Fitting a minibinder to a bacterial deaminase

The surface this binder covered was one face of a helix and a neighbouring stretch of strand and loop on a bacterial 2-iminobutanoate/2-iminopropanoate deaminase. Every structure and outcome here was computed, and nothing was measured.

The target: MQRITAALAGPQPVGPYSQAVVTGHLVFTAGQIPANPHGQIPADFSDQVRQTLRNLGAVLEAAGSGLDRLVKVNAYLTDPAQLEPFNAVYRELLGHAPPARTTVCVQLWGVALEIDCVAAVREAP

The starting binder, 93 residues long: GKKKSKYEPAVVSVRIEKPVSEKPSDKEIEKIAEKLIKERLKELPDNYEPIDEDGRLVLLDKYKKKNKKGEDIYIYDFIYVFKVKVYDKDDLQ

Modelled complex:
Amino acid sequence: MQRITAALAGPQPVGPYSQAVVTGHLVFTAGQIPANPHGQIPADFSDQVRQTLRNLGAVLEAAGSGLDRLVKVNAYLTDPAQLEPFNAVYRELLGHAPPARTTVCVQLWGVALEIDCVAAVREAP
Amino acid sequence: GKKKSKYEPAVVSVRIEKPVSEKPSDKEIEKIAEKLIKERLKELPDNYEPIDEDGRLVLLDKYKKKNKKGEDIYIYDFIYVFKVKVYDKDDLQ
């Protein structure tokens, strides 16, 4: 079992957790928020969705996986009105081969959006 | 166990914005990304030594948007996936 920790030049975890855990052929990620590597969050919600999905992709690539290997996505929004703008960006980036998904509205820690996932590691060529 | 150093996976990211009117080629954009990655690697903490012989450049996202002047620009978001050797801070001068 391999743990992917914050050994990056980008944002560090905000608590005592791994960014991802690899067990067997599966990758489980921590929740990603819409902060860029400098800790800045875009003002525009659609840009926040893109940033969050890019952060997820970066963690997956570090774990030997990628957005093309998603199995399950869990999306956490703070405002039901944000579902349609969320879906628009989500479809653009992941709509080609979408994973299973759960989307809920919940209270978050000062952000509008958080996403975690389960993915499969890439097979060796 | 605790070691003086260990290898860990790492990722850095860069963003390139180019006017659509410049008609940038993929190879031109990749060269810019490589330059920006080299600069970003200099920003690693002192106890992190990049091991980039097996590193790979990944284009995570490419899209168009309008800038504040209404001009079309391409946005390219790359990551560089590599390994770092992590030293205990007590072993550095």

The target's helix offered charges at D47, R50, R54 and E61, and small residues at G57, A58 and A62. The binder laid its strands against it. Each trial edited the best binder so far, called the reference, which at first was the starting design.

Trial 1 made V11I, R56K and L60K, which were predicted to render the binder far less potent. No reliable pose emerged. Binder V11 had rested on target A58 and A62, R56 had paired with target E61, and L60 had covered target R54 and G57. Lysine at 60 may have been repelled by that arginine.

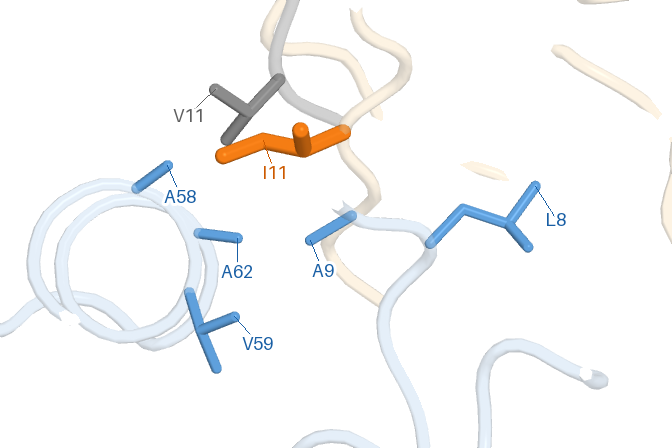
V11I near target A58 and A62, with the old side chain gray, the new one orange and target residues blue. Each close-up shows one of several predicted models, with close polar atoms joined by dashes; some don't hold up in repeat predictions, and the text doesn't count them.

Trial 2, with A10V, L44F, D61N and D77H, gave a poorer predicted binder. The binder's two aspartates had formed salt bridges, D61 with target R50 and R54, and D77 with R54. Their replacements hydrogen-bonded to R54 but left R50, so lost charge pairing was a plausible cost.

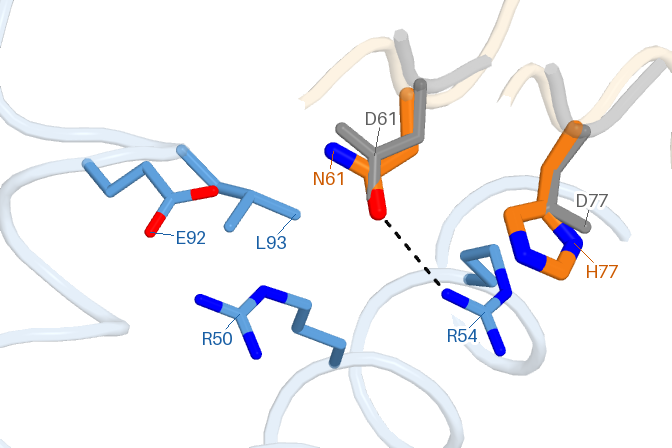
D61N and D77H beside target R50 and R54.

With V11I, S13A and D77S, in trial 3, binding would probably be compromised. The bulkier isoleucine kept target A58 but lost A62, alanine gave up a faint touch on target P37, and serine hardly reached target R54.

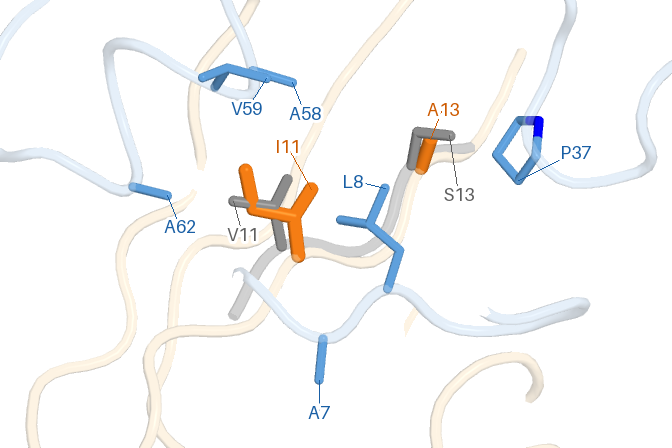
V11I and S13A with target P37, A58 and A62.

In trial 4, V12A, D61E, Y63E and D77N made predicted engagement wane. Both glutamates formed salt bridges with target R54, but neither retained its predecessor's contact with R50. The pose shifted, and binder L60 left target R54 and G57. Crowding acids around one arginine apparently did not compensate.

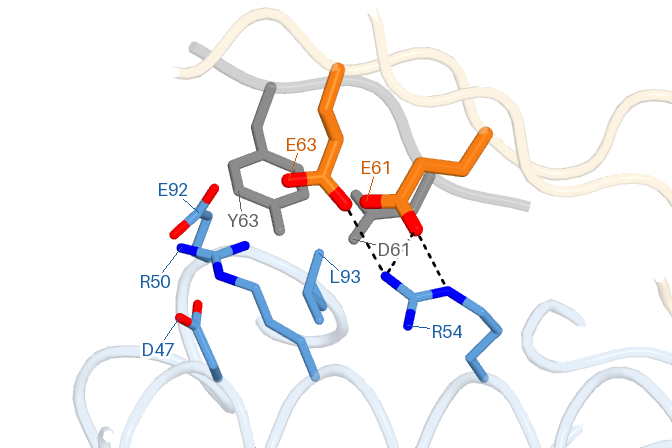
D61E and Y63E near target R50 and R54.

Trial 5 combined A10W, D61E and Y63F, and was expected to leave the binder far less potent. The complex could not be placed with confidence. Both binder residues that had met target R50 were altered, while a large tryptophan replaced an alanine that had only grazed target L8.

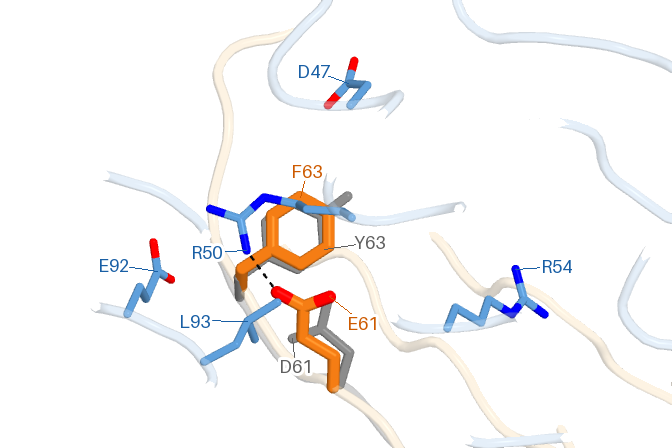
D61E and Y63F with target D47, R50 and R54.

Trial 6, carrying E8Y, V11I, D61N and Y63E, made a much poorer binder in the prediction, again without a dependable pose. It replaced binder E8, which had hydrogen-bonded to target T5, and removed the charge that binder D61 had offered both arginines.

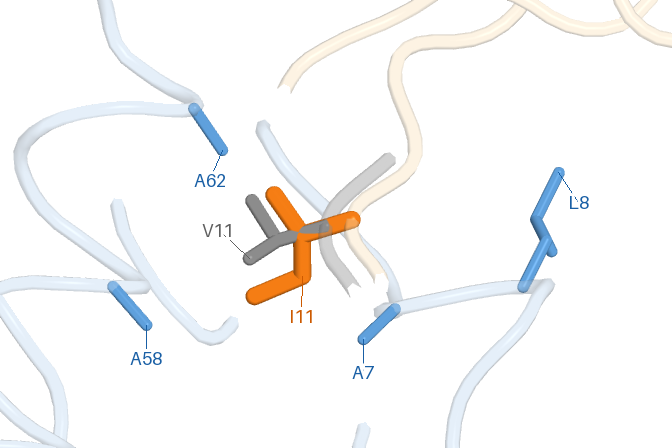
V11I among target A7, L8, A58 and A62.

With trial 7's A10V, E39K and D77F, binding would probably be improved. Phenylalanine gave up the salt bridge to target R54 but still lay against it, and an aromatic ring can suit arginine's flat, charged end. Binder V10 now met target L8, and V58 reached target E61, while K39 made no lasting contact. No edit could claim sole credit, and all three entered the reference.

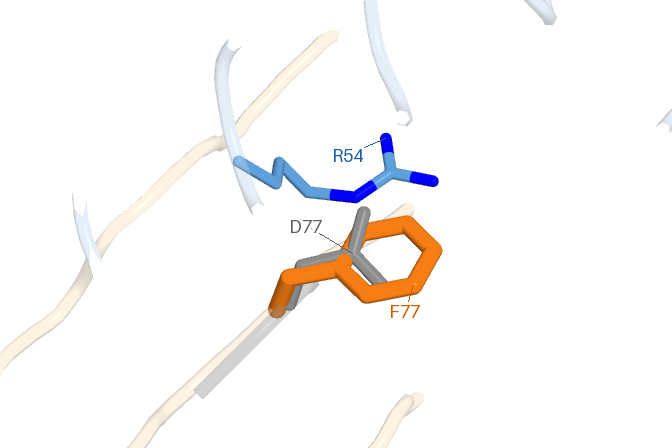
D77F beside target R54.

In trial 8, V10M, R56V and D61F made modelled engagement fall sharply. No trustworthy pose remained. Hydrophobic side chains could not reproduce the salt bridges from binder R56 to target E61, or from binder D61 to target R50 and R54.

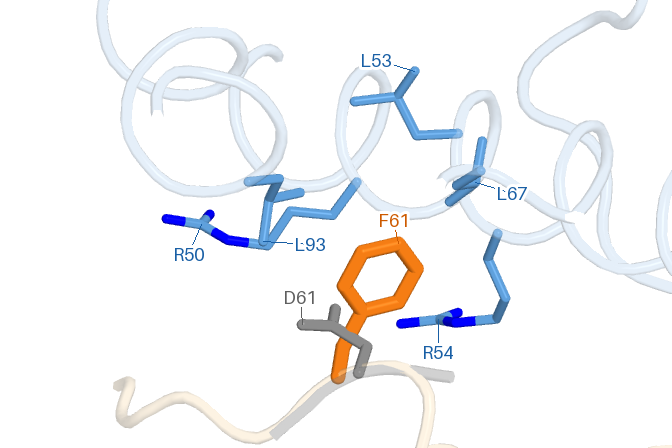
D61F near target R50 and R54.

Trial 9 introduced L44M, R56K, L60F and F77M, predicted to render the binder far less potent. Its placement was uncertain. Lysine kept the charge at binder position 56, though not arginine's reach, and both hydrophobic side chains lying on target R54 changed shape at once.

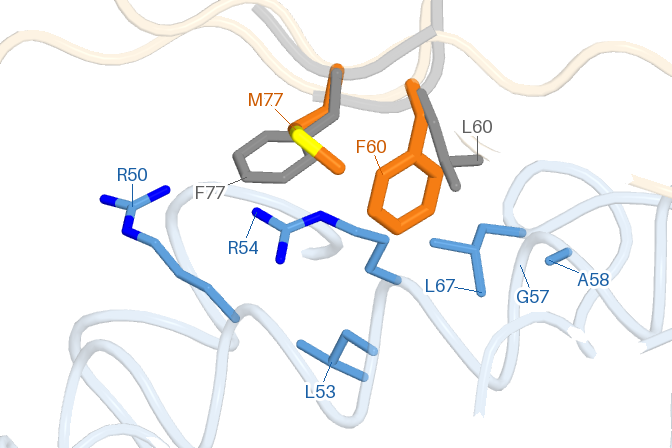
L60F and F77M around target R54, G57 and A58.

Trial 10's V20K, I75V and F77V produced a much poorer predicted binder. Valine still touched target R54, but binder I79 lost target A58. Since neither of the other edited positions had steady target contact, the missing ring was a reasonable suspect, though effects on the fold were possible.

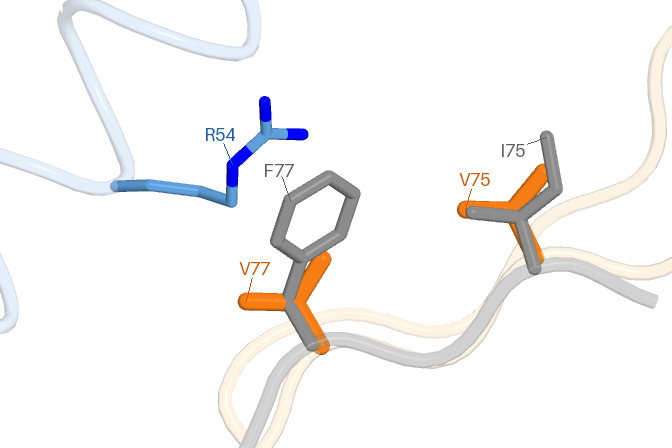
F77V and I75V with target R54.

With V10I, Y63W and F77S, in trial 11, binding would probably be badly compromised. Isoleucine stayed on target L8, and tryptophan spanned target R50 and R54, but serine scarcely met R54. A larger ring at 63 seemed unable to replace the one removed from 77.

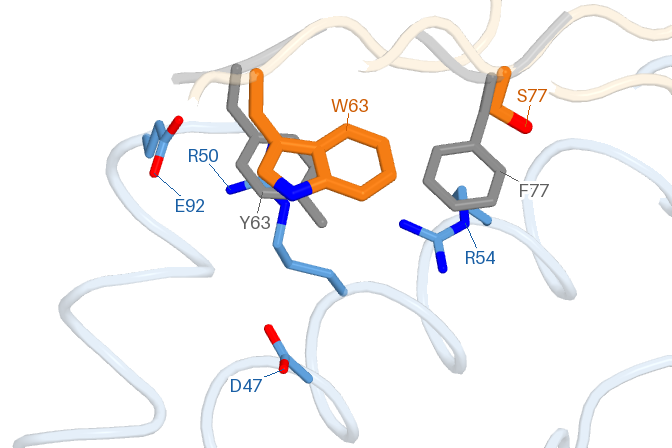
Y63W and F77S near target R50 and R54.

In trial 12, P9R, V10G, V11I and F77T made computed engagement drop steeply, leaving no credible pose. Binder P9 had sat against target I4 and A62, and the backbone of V11 had hydrogen-bonded to target A7 and A9. A long, charged arginine followed by flexible glycine may have unsettled this strand, and the ring at 77 was gone too.

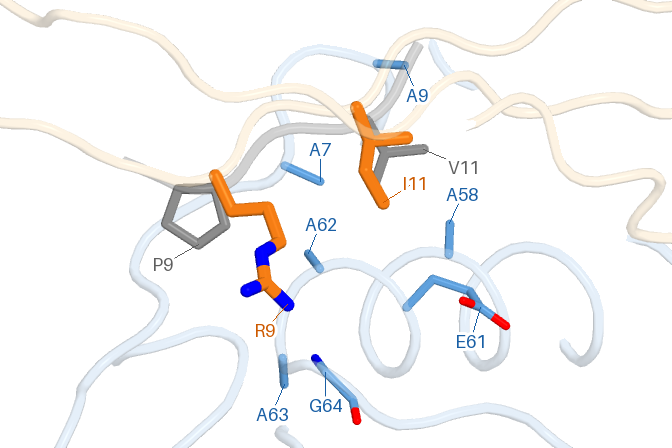
V11I and P9R near target A7, A9, E61 and A62.

Trial 13 made Y7E, D54S, Y63P and V84A, which were predicted to render the binder more potent. Only position 63 steadily touched the target, where proline rested on R50 as tyrosine had. Binder V11 actually lost target A58, so the contacts did not explain the gain. Proline may have stiffened its loop. All four edits joined the reference.

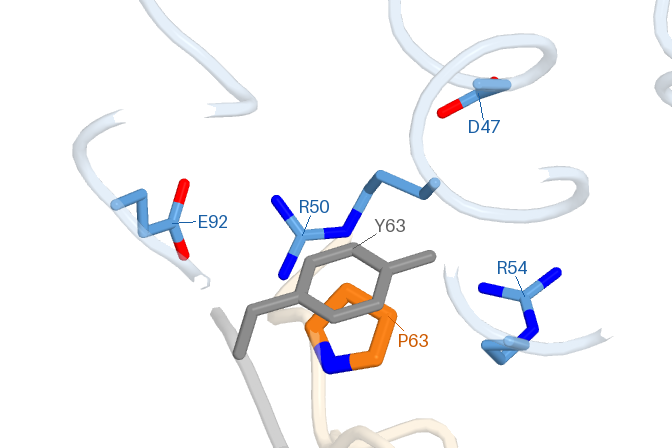
Y63P near target D47, R50 and R54.

Trial 14, with V10L, S13W, K65Y and V81D, yielded a much poorer predicted binder that lacked a reliable pose. Tyrosine removed the charge pairing binder K65 with target D47. Aspartate replaced a valine lying against target E61, probably setting acid against acid.

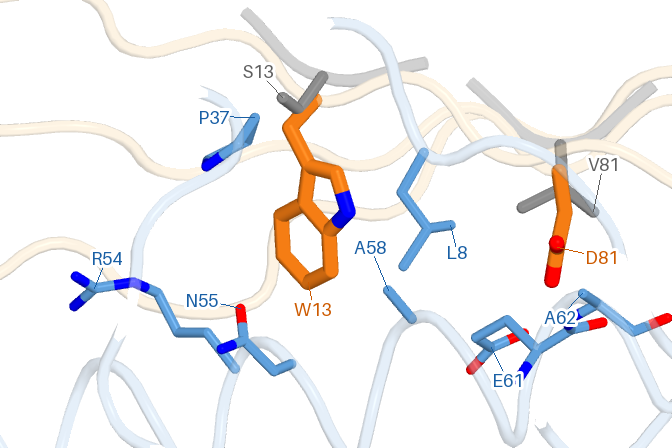
S13W and V81D, laid onto the reference pose, with target P37, A58 and E61.

With trial 15's I16V, L36K and D46E, binding would probably be about the same. None of these binder positions held a steady target contact before or after, and the reference was kept.

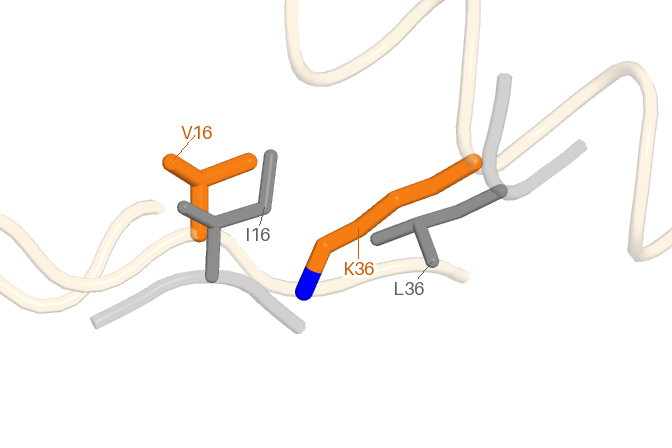
I16V and L36K, with no target residue close enough to draw.

In trial 16, V10P, R56N, F77Y and V81L made predicted engagement fall sharply, and the pose was unresolved. Asparagine could not supply the salt bridge to target E61, leucine added bulk beside that same residue, and proline can disrupt a strand. Tyrosine's own effect against target R54 could not be separated out.

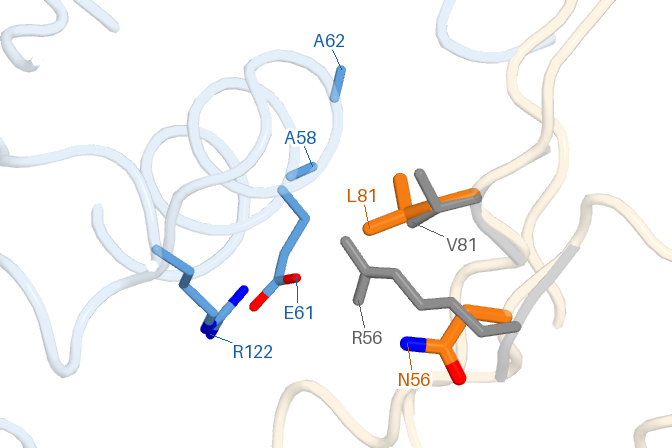
V81L and R56N, laid onto the reference pose, near target E61 and R122.

The best design was therefore that of trial 13, carrying Y7E, A10V, E39K, D54S, Y63P, D77F and V84A. It was predicted to bind far better than the start, with a confidently modelled interface.

Its sequence: GKKKSKEEPVVVSVRIEKPVSEKPSDKEIEKIAEKLIKKRLKELPDNYEPIDESGRLVLLDKPKKKNKKGEDIYIYFFIYVFKAKVYDKDDLQ

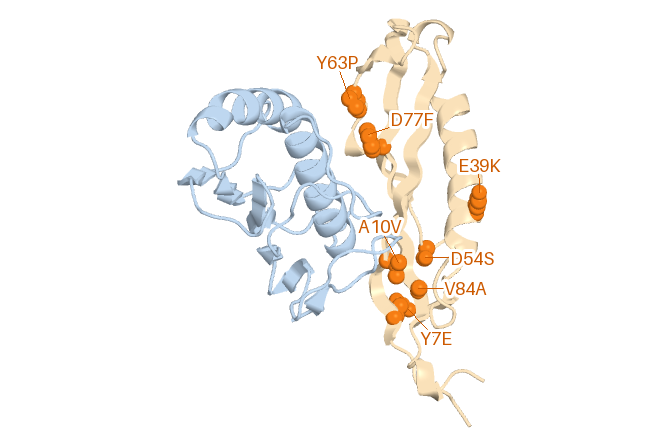
The final complex, with the target pale blue, the binder pale orange and the changed side chains as orange spheres.

What the predictions favored was charge pairing along the target's helix, with hydrophobic packing in between. That meant binder K65 opposite target D47, binder D61 bridging target R50 and R54, and binder R56 holding target E61 by side chain and backbone. Around target R54 they favored leucine at 60 and phenylalanine at 77, with proline at 63 against target R50. Nonpolar binder residues P9, V11, V58, I79 and V81 together covered target I4, A58, E61 and A62.

The predictions disfavored every variant that replaced binder R56 or D61, enlarged V11, or put a small side chain at 77. Because edits always came in groups, these were recurring patterns, and no single substitution was shown to be responsible.